The target is a yippee-like protein from Caryophyllales.

Target sequence: MANESRVYSCNNCLNPVAFSKHLLSKAFVAKSGRAAMFGETMNVTVGEKTVKKLMTGDFTVGEIYCAKCGQVLGWKYFQAHQPNQVYKEGKFILELAKLVKSA

Starting nanobody, numbered sequentially along the chain: QVQLVESGGGLVQAGDSLRLSCAASGRALSTYNVGWFRQALGKEREFVAVILKVGDDTYYTDSVKGRFTISRDNAKNTVYLQMNSLKPEDTAVYYCARNGEDGPYDIREPGAYDYWGQGTQVTVSS

Predicted complex (target, then binder):
């Protein structure tokens, strides 16, 4: 029985940006709907760090861009300013509506 | 200005079903992510289920999958939690809560929700 790691790709240019084996949680939500937290990504760039105030606390984040076409795919957590949110540090949130997944 | 009112709780036997309702006054719940949380005596409030404003996607904690169903009736401005095959472990005060924030946030975190109902007690006897 073969378990292949599926690939999530930018839906605009098909640039692969994450493997399903690095998926940590689908229990996130963003403006476009469901979002997923990944431990690693590929073929992306991360924009300037900014501080965002959310209901769950303040975070230092950067937007994630597809390295090929520049589409904003989500954000990376650099720092969580509250102790109960530290599990998000270093993690990538990708908006599922902006991705396609291979079979 | 906004009130969330839970109803439908009660004392039931193991294996029974209950349907909880979360009715809102004011703004339509269809513009919010609406979740159910529960708090057993002596424990912290824990996530049960959520229905999202985008696509009406749903998510459940593992212990209730297959037994509980969250749904939305926009005409009645109400979110339901159908609870089947109830177990004594399901005994808790059940709360509905909403969040309209664009995120990103983890839908399971109580701190992500800005309005909460007063709760309805569900007690499941063996």
């Amino acid at each position: 029985m073969a378990n292949e790691s599926r690939v999530y790709s930018c839906n605009n240019c098909l640039n692969p940006v994450a493997f399903s084996k690095h998926l940590l949680s689908k229990a996130f939500v963003a403006k476009s709907g469901r979002a997923a937290m990944f431990g690693e990504t590929m073929n992306v760039t991360v924009g300037e760090k900014t501080v965002k105030k959310l209901m769950t606390g303040d975070f230092t984040v950067g937007e994630i861009y597809c390295a090929k076409c520049g589409q904003v795919l989500g954000w990376k957590y650099f720092q969580a300013h509250q102790p109960n949110q530290v599990y998000k540090e270093g993690k990538f949130i990708l908006e599922l509506a902006k991705l396609v997944k291979s079979a | 200005q906004v009130q969330l009112v839970e109803s439908g709780g009660g004392l039931v036997q193991a294996g029974d079903s209950l349907r909880l309702s979360c009715a809102a006054s004011g703004r339509a719940l269809s513009t919010y992510n609406v979740g159910w949380f529960r708090q057993a005596l002596g424990k912290e409030r824990e996530f049960v289920a959520v229905i999202l404003k985008v696509g009406d996607d749903t998510y459940y904690t593992d212990s209730v999958k297959g037994r509980f169903t969250i749904s939305r009736d926009n005409a009645k401005n109400t979110v339901y939690l159908q609870m089947n095959s109830l177990k004594p472990e399901d005994t808790a005060v059940y709360y509905c809560a909403r969040n309209g924030e664009d995120g990103p946030y983890d839908i399971r975190e109580p701190g992500a929700y800005d309005y909460w109902g007063q709760g309805t007690q569900v007690t499941v006897s063996s």

Every structure and every effect on binding described here is computed rather than measured.

The first mutant combines Glu109 to Leu and Asp114 to Asn in the binder's CDR3, and is predicted to be a much worse binder than the starting design, which serves as the baseline. Glu109 hydrogen-bonds to target Gln85 and Tyr87 and forms a salt bridge with Lys88, while Asp114 rests against target Met55. The mutant has no reliable pose. Leucine cannot make those polar bonds, a plausible cause, although both mutations remove a negative charge.

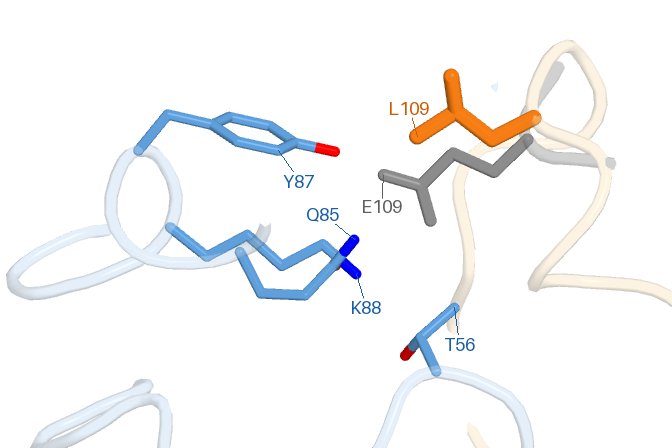
Glu109 to Leu near target Gln85, Tyr87 and Lys88, with the old side chain gray, the new one orange and the target's residues blue. Only one of the repeated predictions is pictured each time, with dashes for its possible hydrogen bonds; a bond that most other predictions lack is treated as absent in the text.

Taken as a whole, the mutant carrying Val54 to Leu, Arg108 to Trp, Glu109 to Gln and Gly111 to Trp is expected to bind far less tightly than the baseline. In CDR2, Val54 lies against target Ser32 and Gly33; in CDR3, Arg108 meets target Ala27 and Gly111 grazes Met55 and Thr56. No convincing complex forms, perhaps because of the added bulk or the lost charge at 109.

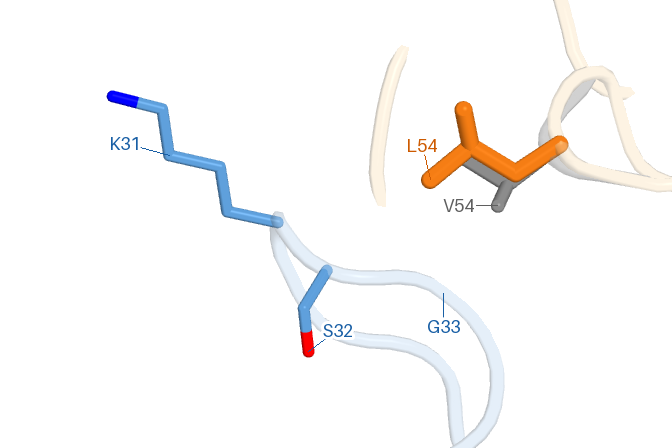
Val54 to Leu, overlaid on the baseline pose, beside target Lys31, Ser32 and Gly33.

Binding is next evaluated for Asn99 to Tyr with Tyr105 to Ile, both in CDR3, which are predicted to hurt it. Ile105 keeps the backbone hydrogen bond to target Val29 but loses the ring's packing against that residue. Tyr99 gives up a marginal contact with target Met55, and binder Glu101 also loses its packing there. Binder Tyr59 gains contact with target Arg34, apparently too little to compensate.

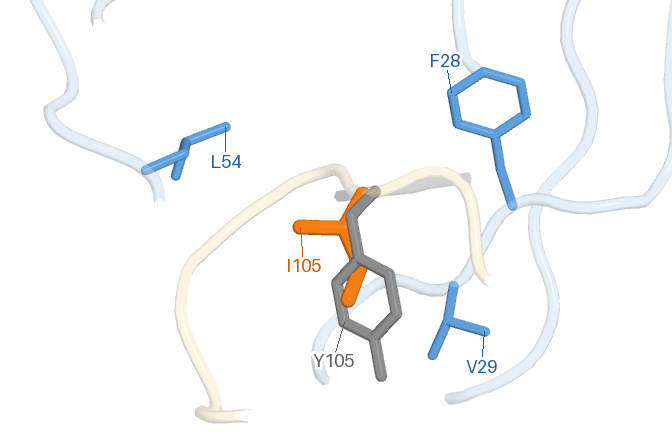
Tyr105 to Ile with target Phe28, Val29 and Leu54.

Should Leu52 to Trp, Asp106 to Phe, Arg108 to His and Glu109 to Gln be made, predicted recognition of the target deteriorates sharply. Leu52, in CDR2, ordinarily sits against target Val29 and Arg34, while Asp106 contacts target Phe28 and hydrogen-bonds to Tyr87. The mutant cannot be placed with confidence. Removing both acids that face target Tyr87 may be responsible, as may crowding by the tryptophan.

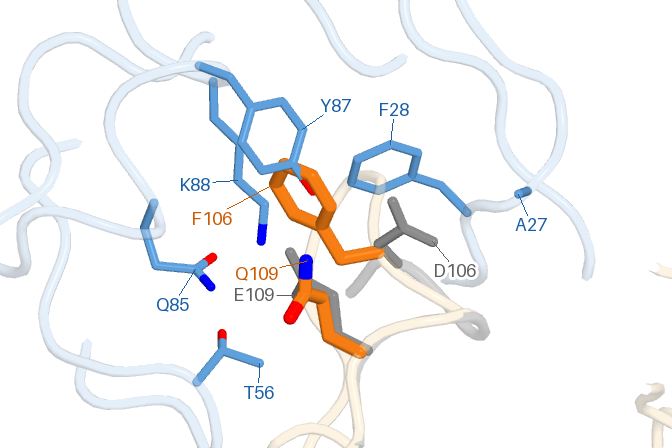
Asp106 to Phe and Glu109 to Gln, overlaid on the baseline pose, near target Phe28, Gln85, Tyr87 and Lys88.

Gly100 to Pro with Ile107 to Met, both in CDR3, gives a better binder in the prediction. Pro100 lies against target Met55, where glycine made no lasting contact. Met107 retains the backbone bond to target Ala27 and the packing on Val29, though not the packing on Ala27. Binder Tyr105 now reaches target Leu54 and Met55 and hydrogen-bonds to the Met55 backbone, while binder Val54, Glu101 and Asp102 give up contacts. Proline may stiffen the loop in a useful shape, but its effect is not isolated. This mutant becomes the baseline.

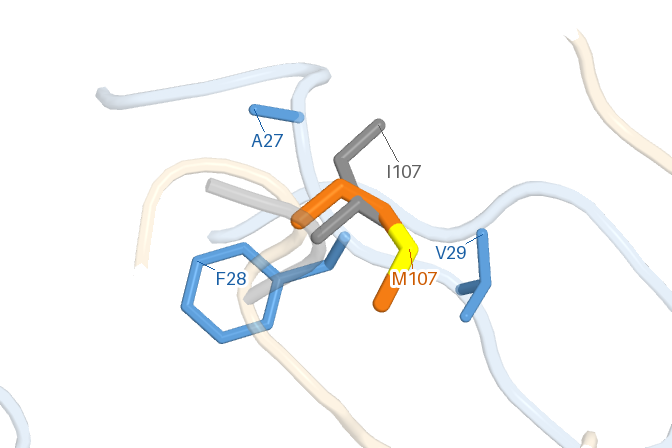
Ile107 to Met alongside target Ala27, Phe28 and Val29.

The mutant with Glu101 to Lys and Glu109 to Trp may well bind far more weakly than this baseline, according to the model. Glu101 only brushes target Ala30, Lys31 and Gly33, whereas Glu109 engages target Gln85, Tyr87 and Lys88. No dependable pose remains. Placing a positive charge near one target lysine while removing the partner of another offers a likely explanation.

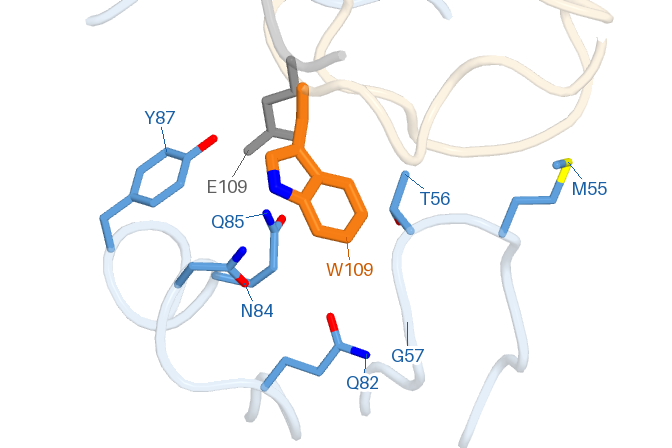
Glu109 to Trp near target Thr56, Gln85 and Tyr87.

Evaluated together, Thr31 to Arg, Asp57 to Ser, Gly103 to Pro and Met107 to Pro severely hurt predicted binding. Thr31, in CDR1, makes no steady contact, and Asp57, in CDR2, only grazes target Arg34, so suspicion for the uncertain pose falls on the CDR3 prolines. Gly103 passes close to target Val29 and Ala30 and may need its flexibility. Proline at 107 lacks the amide hydrogen with which a backbone could donate a bond to target Ala27.

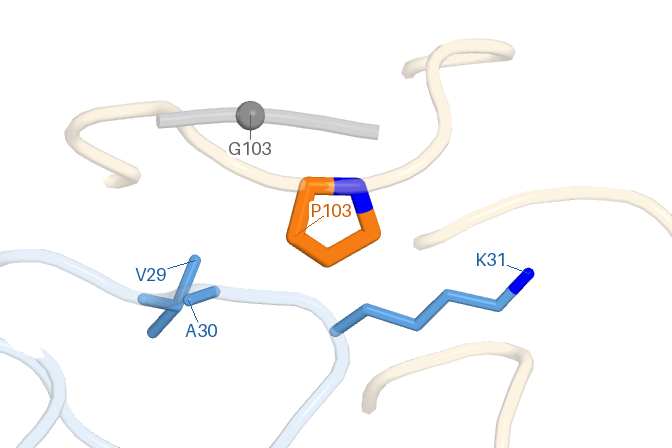
Gly103 to Pro beside target Val29, Ala30 and Lys31.

With Asn33 to Leu, Tyr105 to Met, Met107 to Phe and Tyr113 to Trp, recognition is expected to deteriorate greatly. Asn33 in CDR1 and Tyr113 in CDR3 lie at the fringe, near target Val29 and Met55 respectively. Tyr105 is central, covering target Leu54, Met55 and Thr56, and Met107 rests on target Val29. The model finds no credible arrangement; losing the tyrosine's polar ring may contribute.

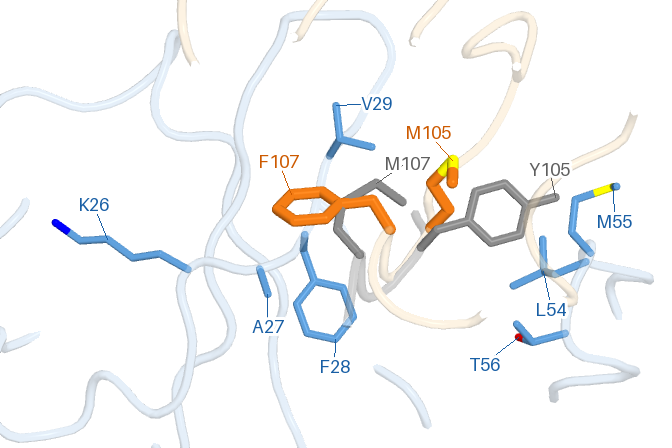
Tyr105 to Met and Met107 to Phe with target Ala27, Val29, Leu54, Met55 and Thr56.

Thr31 to Arg with Glu101 to Asp yields what is probably a better binder, as computed. Arg31 remains clear of the target, and the shorter Asp101 keeps its charge while only skimming target Lys31. Elsewhere, binder Tyr59 gains packing on target Lys26 and binder Arg108 loses a hydrogen bond to target Ser25. These contacts do not explain the gain. Both mutations enter the baseline.

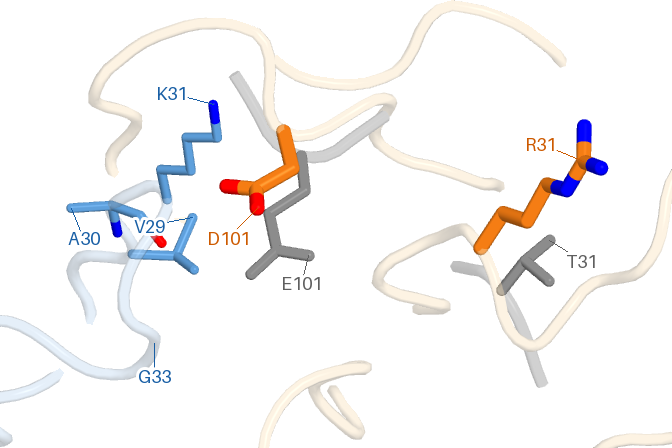
Glu101 to Asp and Thr31 to Arg, shown with target Val29, Ala30, Lys31 and Gly33.

As a set, Pro104 to Thr, Tyr105 to Phe, Met107 to Leu and Gly111 to Ala are expected to leave binding far weaker than in the baseline. Pro104 normally nestles against target Lys52, Leu54 and Trp75, and phenylalanine lacks the hydroxyl with which Tyr105 can bond to the target's Met55 backbone. The changes are individually modest, yet the pose is no longer trustworthy, and the cause cannot be assigned.

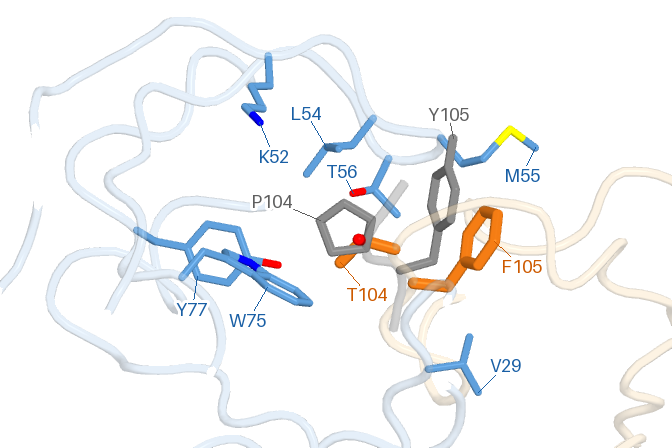
Tyr105 to Phe and Pro104 to Thr near target Lys52, Leu54, Met55 and Trp75.

Binding is then assessed for Arg31 to Asp, Asp57 to Ser, Pro100 to Gly and Met107 to Val, which weaken it in the model. Asp31 stays away from the target, Ser57 settles against target Arg34, and Val107 keeps its backbone bond while contacting target Ala27 and Val29. However, Gly100 leaves target Met55, and binder Tyr105 shifts from target Leu54 to Val29. In CDR2, Thr58 loses its backbone bond to target Arg34 and Tyr59 its contact with target Lys26. The penalty may reflect these scattered losses.

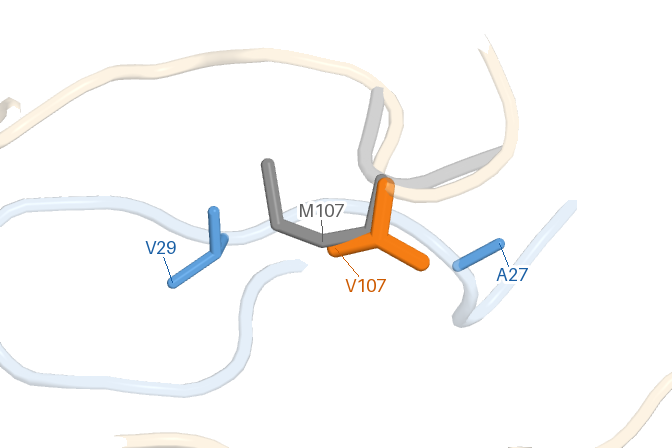
Met107 to Val against target Ala27 and Val29.

If Leu52 to Glu and Tyr59 to Arg are introduced in CDR2, modelled recognition falls steeply. Leu52 covers target Val29 and Arg34, and Tyr59 covers target Lys26 and Ala27. Without them the binder has no well-defined position. Glutamate would probably bury a charge against the valine, and arginine would bring like charge toward the lysine.

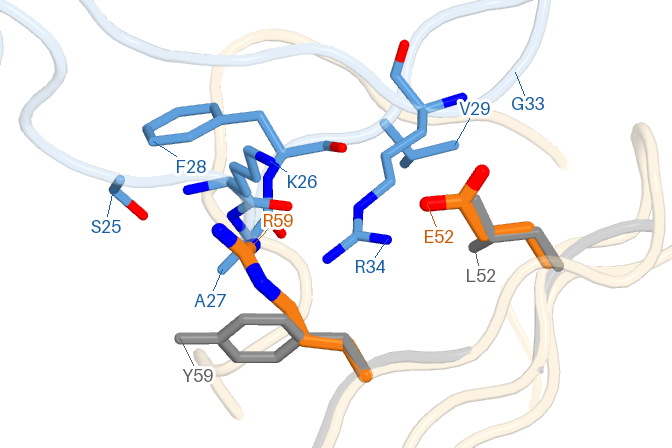
Leu52 to Glu and Tyr59 to Arg, overlaid on the baseline pose, with target Lys26, Ala27, Val29 and Arg34.

Asn99 to Ala with Tyr105 to His is probably a neutral change in predicted binding. Ala99 drops only glancing contacts. His105 keeps the backbone bond to target Val29 but relinquishes Leu54, Met55 and Thr56, and binder Thr58 and Tyr59 lose contacts too. In apparent compensation, binder Asp57 forms a salt bridge with target Arg34, Asp101 meets target Lys31, and Asp102 meets target Leu54. The tyrosine is therefore replaceable in this setting, and the baseline stands.

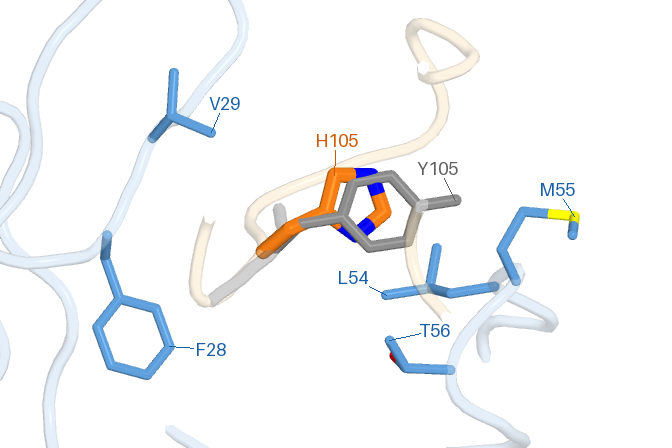
Tyr105 to His near target Val29, Leu54, Met55 and Thr56.

The Gly103 to Met and Pro104 to Arg mutant may well bind much less tightly than the baseline, by prediction. The original compact pair fits beside target Val29, Lys52, Leu54 and Trp75, whereas the mutant finds no secure pose. Methionine may overfill the glycine's space, and arginine may be repelled by target Lys52.

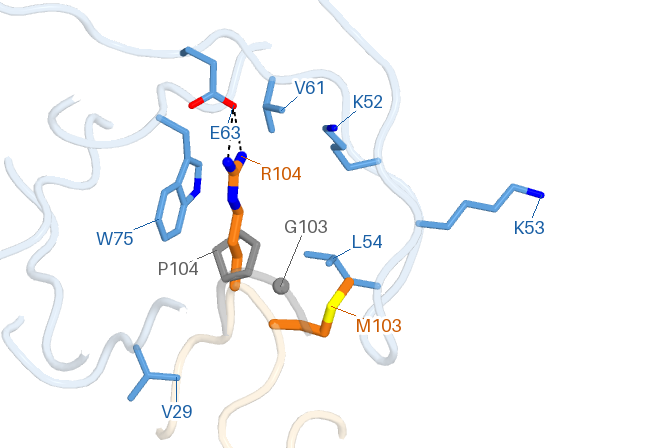
Pro104 to Arg and Gly103 to Met among target Val29, Lys52, Leu54 and Trp75.

On evaluation, Asp57 to Glu, Asp106 to Leu, Met107 to Phe and Arg108 to Val reduce computed binding. The longer Glu57 makes a salt bridge with target Arg34, and Leu106 and Phe107 both spread over target Ala27 and Phe28. Yet the hydrogen bond from 106 to target Tyr87 disappears, and Val108 scarcely reaches target Ala27. Binder Thr58 loses its bond to target Arg34, and Tyr59 moves from target Lys26 and Ala27 to Arg34. The added hydrophobic contact seems not to repay these losses.

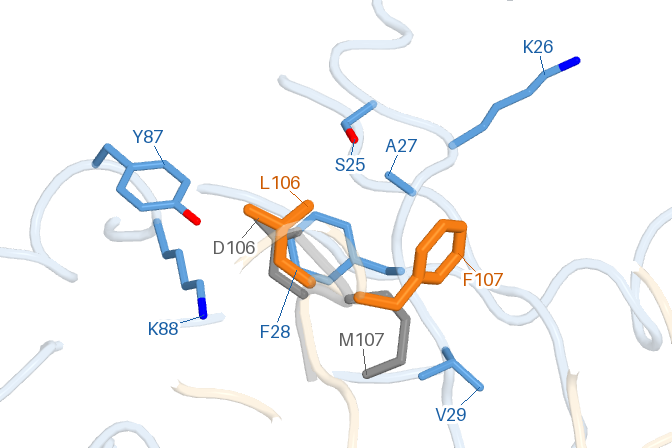
Asp106 to Leu and Met107 to Phe with target Ala27, Phe28, Val29 and Tyr87.

Should Pro100 to Gly and Asp101 to Gln be made, predicted recognition continues essentially unaltered. Gly100 again leaves target Met55, but Gln101 takes over that contact, suggesting that either position can supply it. Binder Arg108 regains its bond to target Ser25, while Tyr59 and Pro104 lose target Lys26 and Leu54 respectively. The baseline is retained.

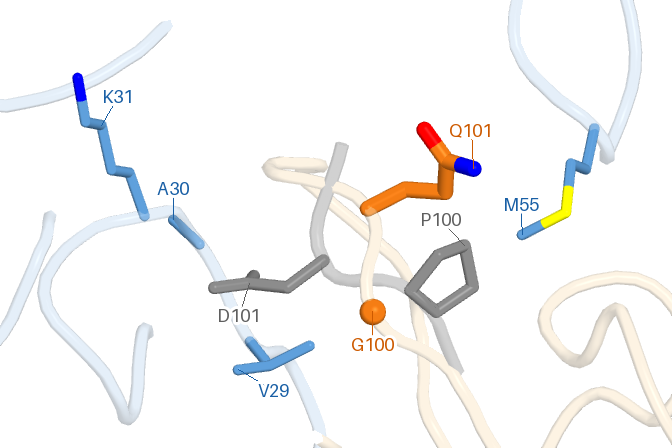
Asp101 to Gln and Pro100 to Gly near target Lys31 and Met55.

Asp57 to Glu with Tyr59 to His makes a worse binder in the model. Glu57 again pairs with target Arg34, and binder Met107 adds contact with target Ala27, but the smaller His59 reaches only target Ala27 and no longer Lys26. Reduced ring coverage may be the cost; the salt bridge, at least, does not ensure a gain.

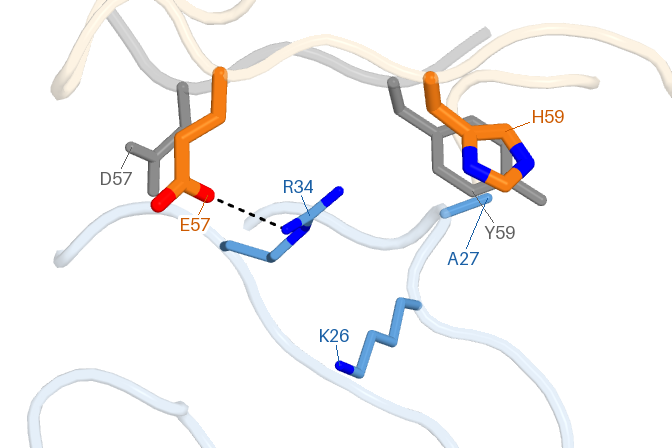
Tyr59 to His and Asp57 to Glu with target Lys26, Ala27 and Arg34.

Taken together, Asp57 to Ser, Asp102 to Gly, Pro104 to Gln and Glu109 to Asp are predicted to give tighter binding than the baseline. Ser57 hydrogen-bonds to target Arg34, and Gly102 brushes target Lys31 in place of an acid with no stable partner. Gln104 holds target Lys52 and Trp75 but releases Leu54. Asp109 keeps the bond to target Gln85 while losing those to Tyr87 and Lys88, and binder Arg108 bonds to target Ser25. The Lys88 salt bridge thus appears dispensable here. No single mutation can be credited, and all are carried forward.

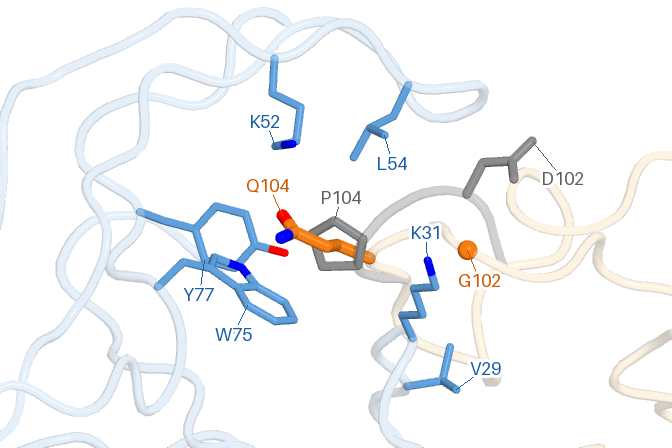
Pro104 to Gln and Asp102 to Gly near target Lys31, Lys52, Leu54 and Trp75.

This last mutant is the best design overall, with a confidently modelled interface and predicted binding far better than at the start. It differs from the starting nanobody by Arg31, Ser57, Pro100, Asp101, Gly102, Gln104, Met107 and Asp109.

Final sequence: QVQLVESGGGLVQAGDSLRLSCAASGRALSRYNVGWFRQALGKEREFVAVILKVGDSTYYTDSVKGRFTISRDNAKNTVYLQMNSLKPEDTAVYYCARNPDGGQYDMRDPGAYDYWGQGTQVTVSS

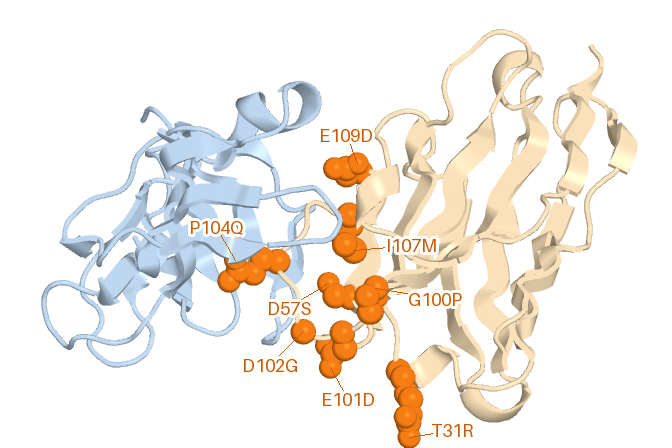
The whole final complex, with the target pale blue, the binder pale orange and the side chains that differ from the start as orange spheres.

The predictions favor a CDR3 whose backbone at 105 and 107 pairs with target Val29 and Ala27. On the binder, they favor a polar ring at 105, where tyrosine covers target Leu54 to Thr56 and histidine is tolerated, along with methionine at 107, proline or glutamine at 104 against target Trp75, and a side chain at 100 or 101 that reaches target Met55. Acids at 106 and 109 suit target Tyr87 and Gln85, and Arg108 serves target Ser25 and Ala27. In CDR2, the preferred arrangement has Leu52 on target Val29, Val54 on target Ser32 and Gly33, Tyr59 on target Lys26 and Ala27, and Ser57 and the Thr58 backbone bonding to target Arg34.

The predictions disfavor mutants that remove the acid at 106 or 109, replace Gly103, put proline at 107, place glutamate at 57, exchange Leu52 for a bulky or charged residue, or bring positive charge toward the target's lysines. Because every mutant carries several mutations, these preferences are inferences from combinations.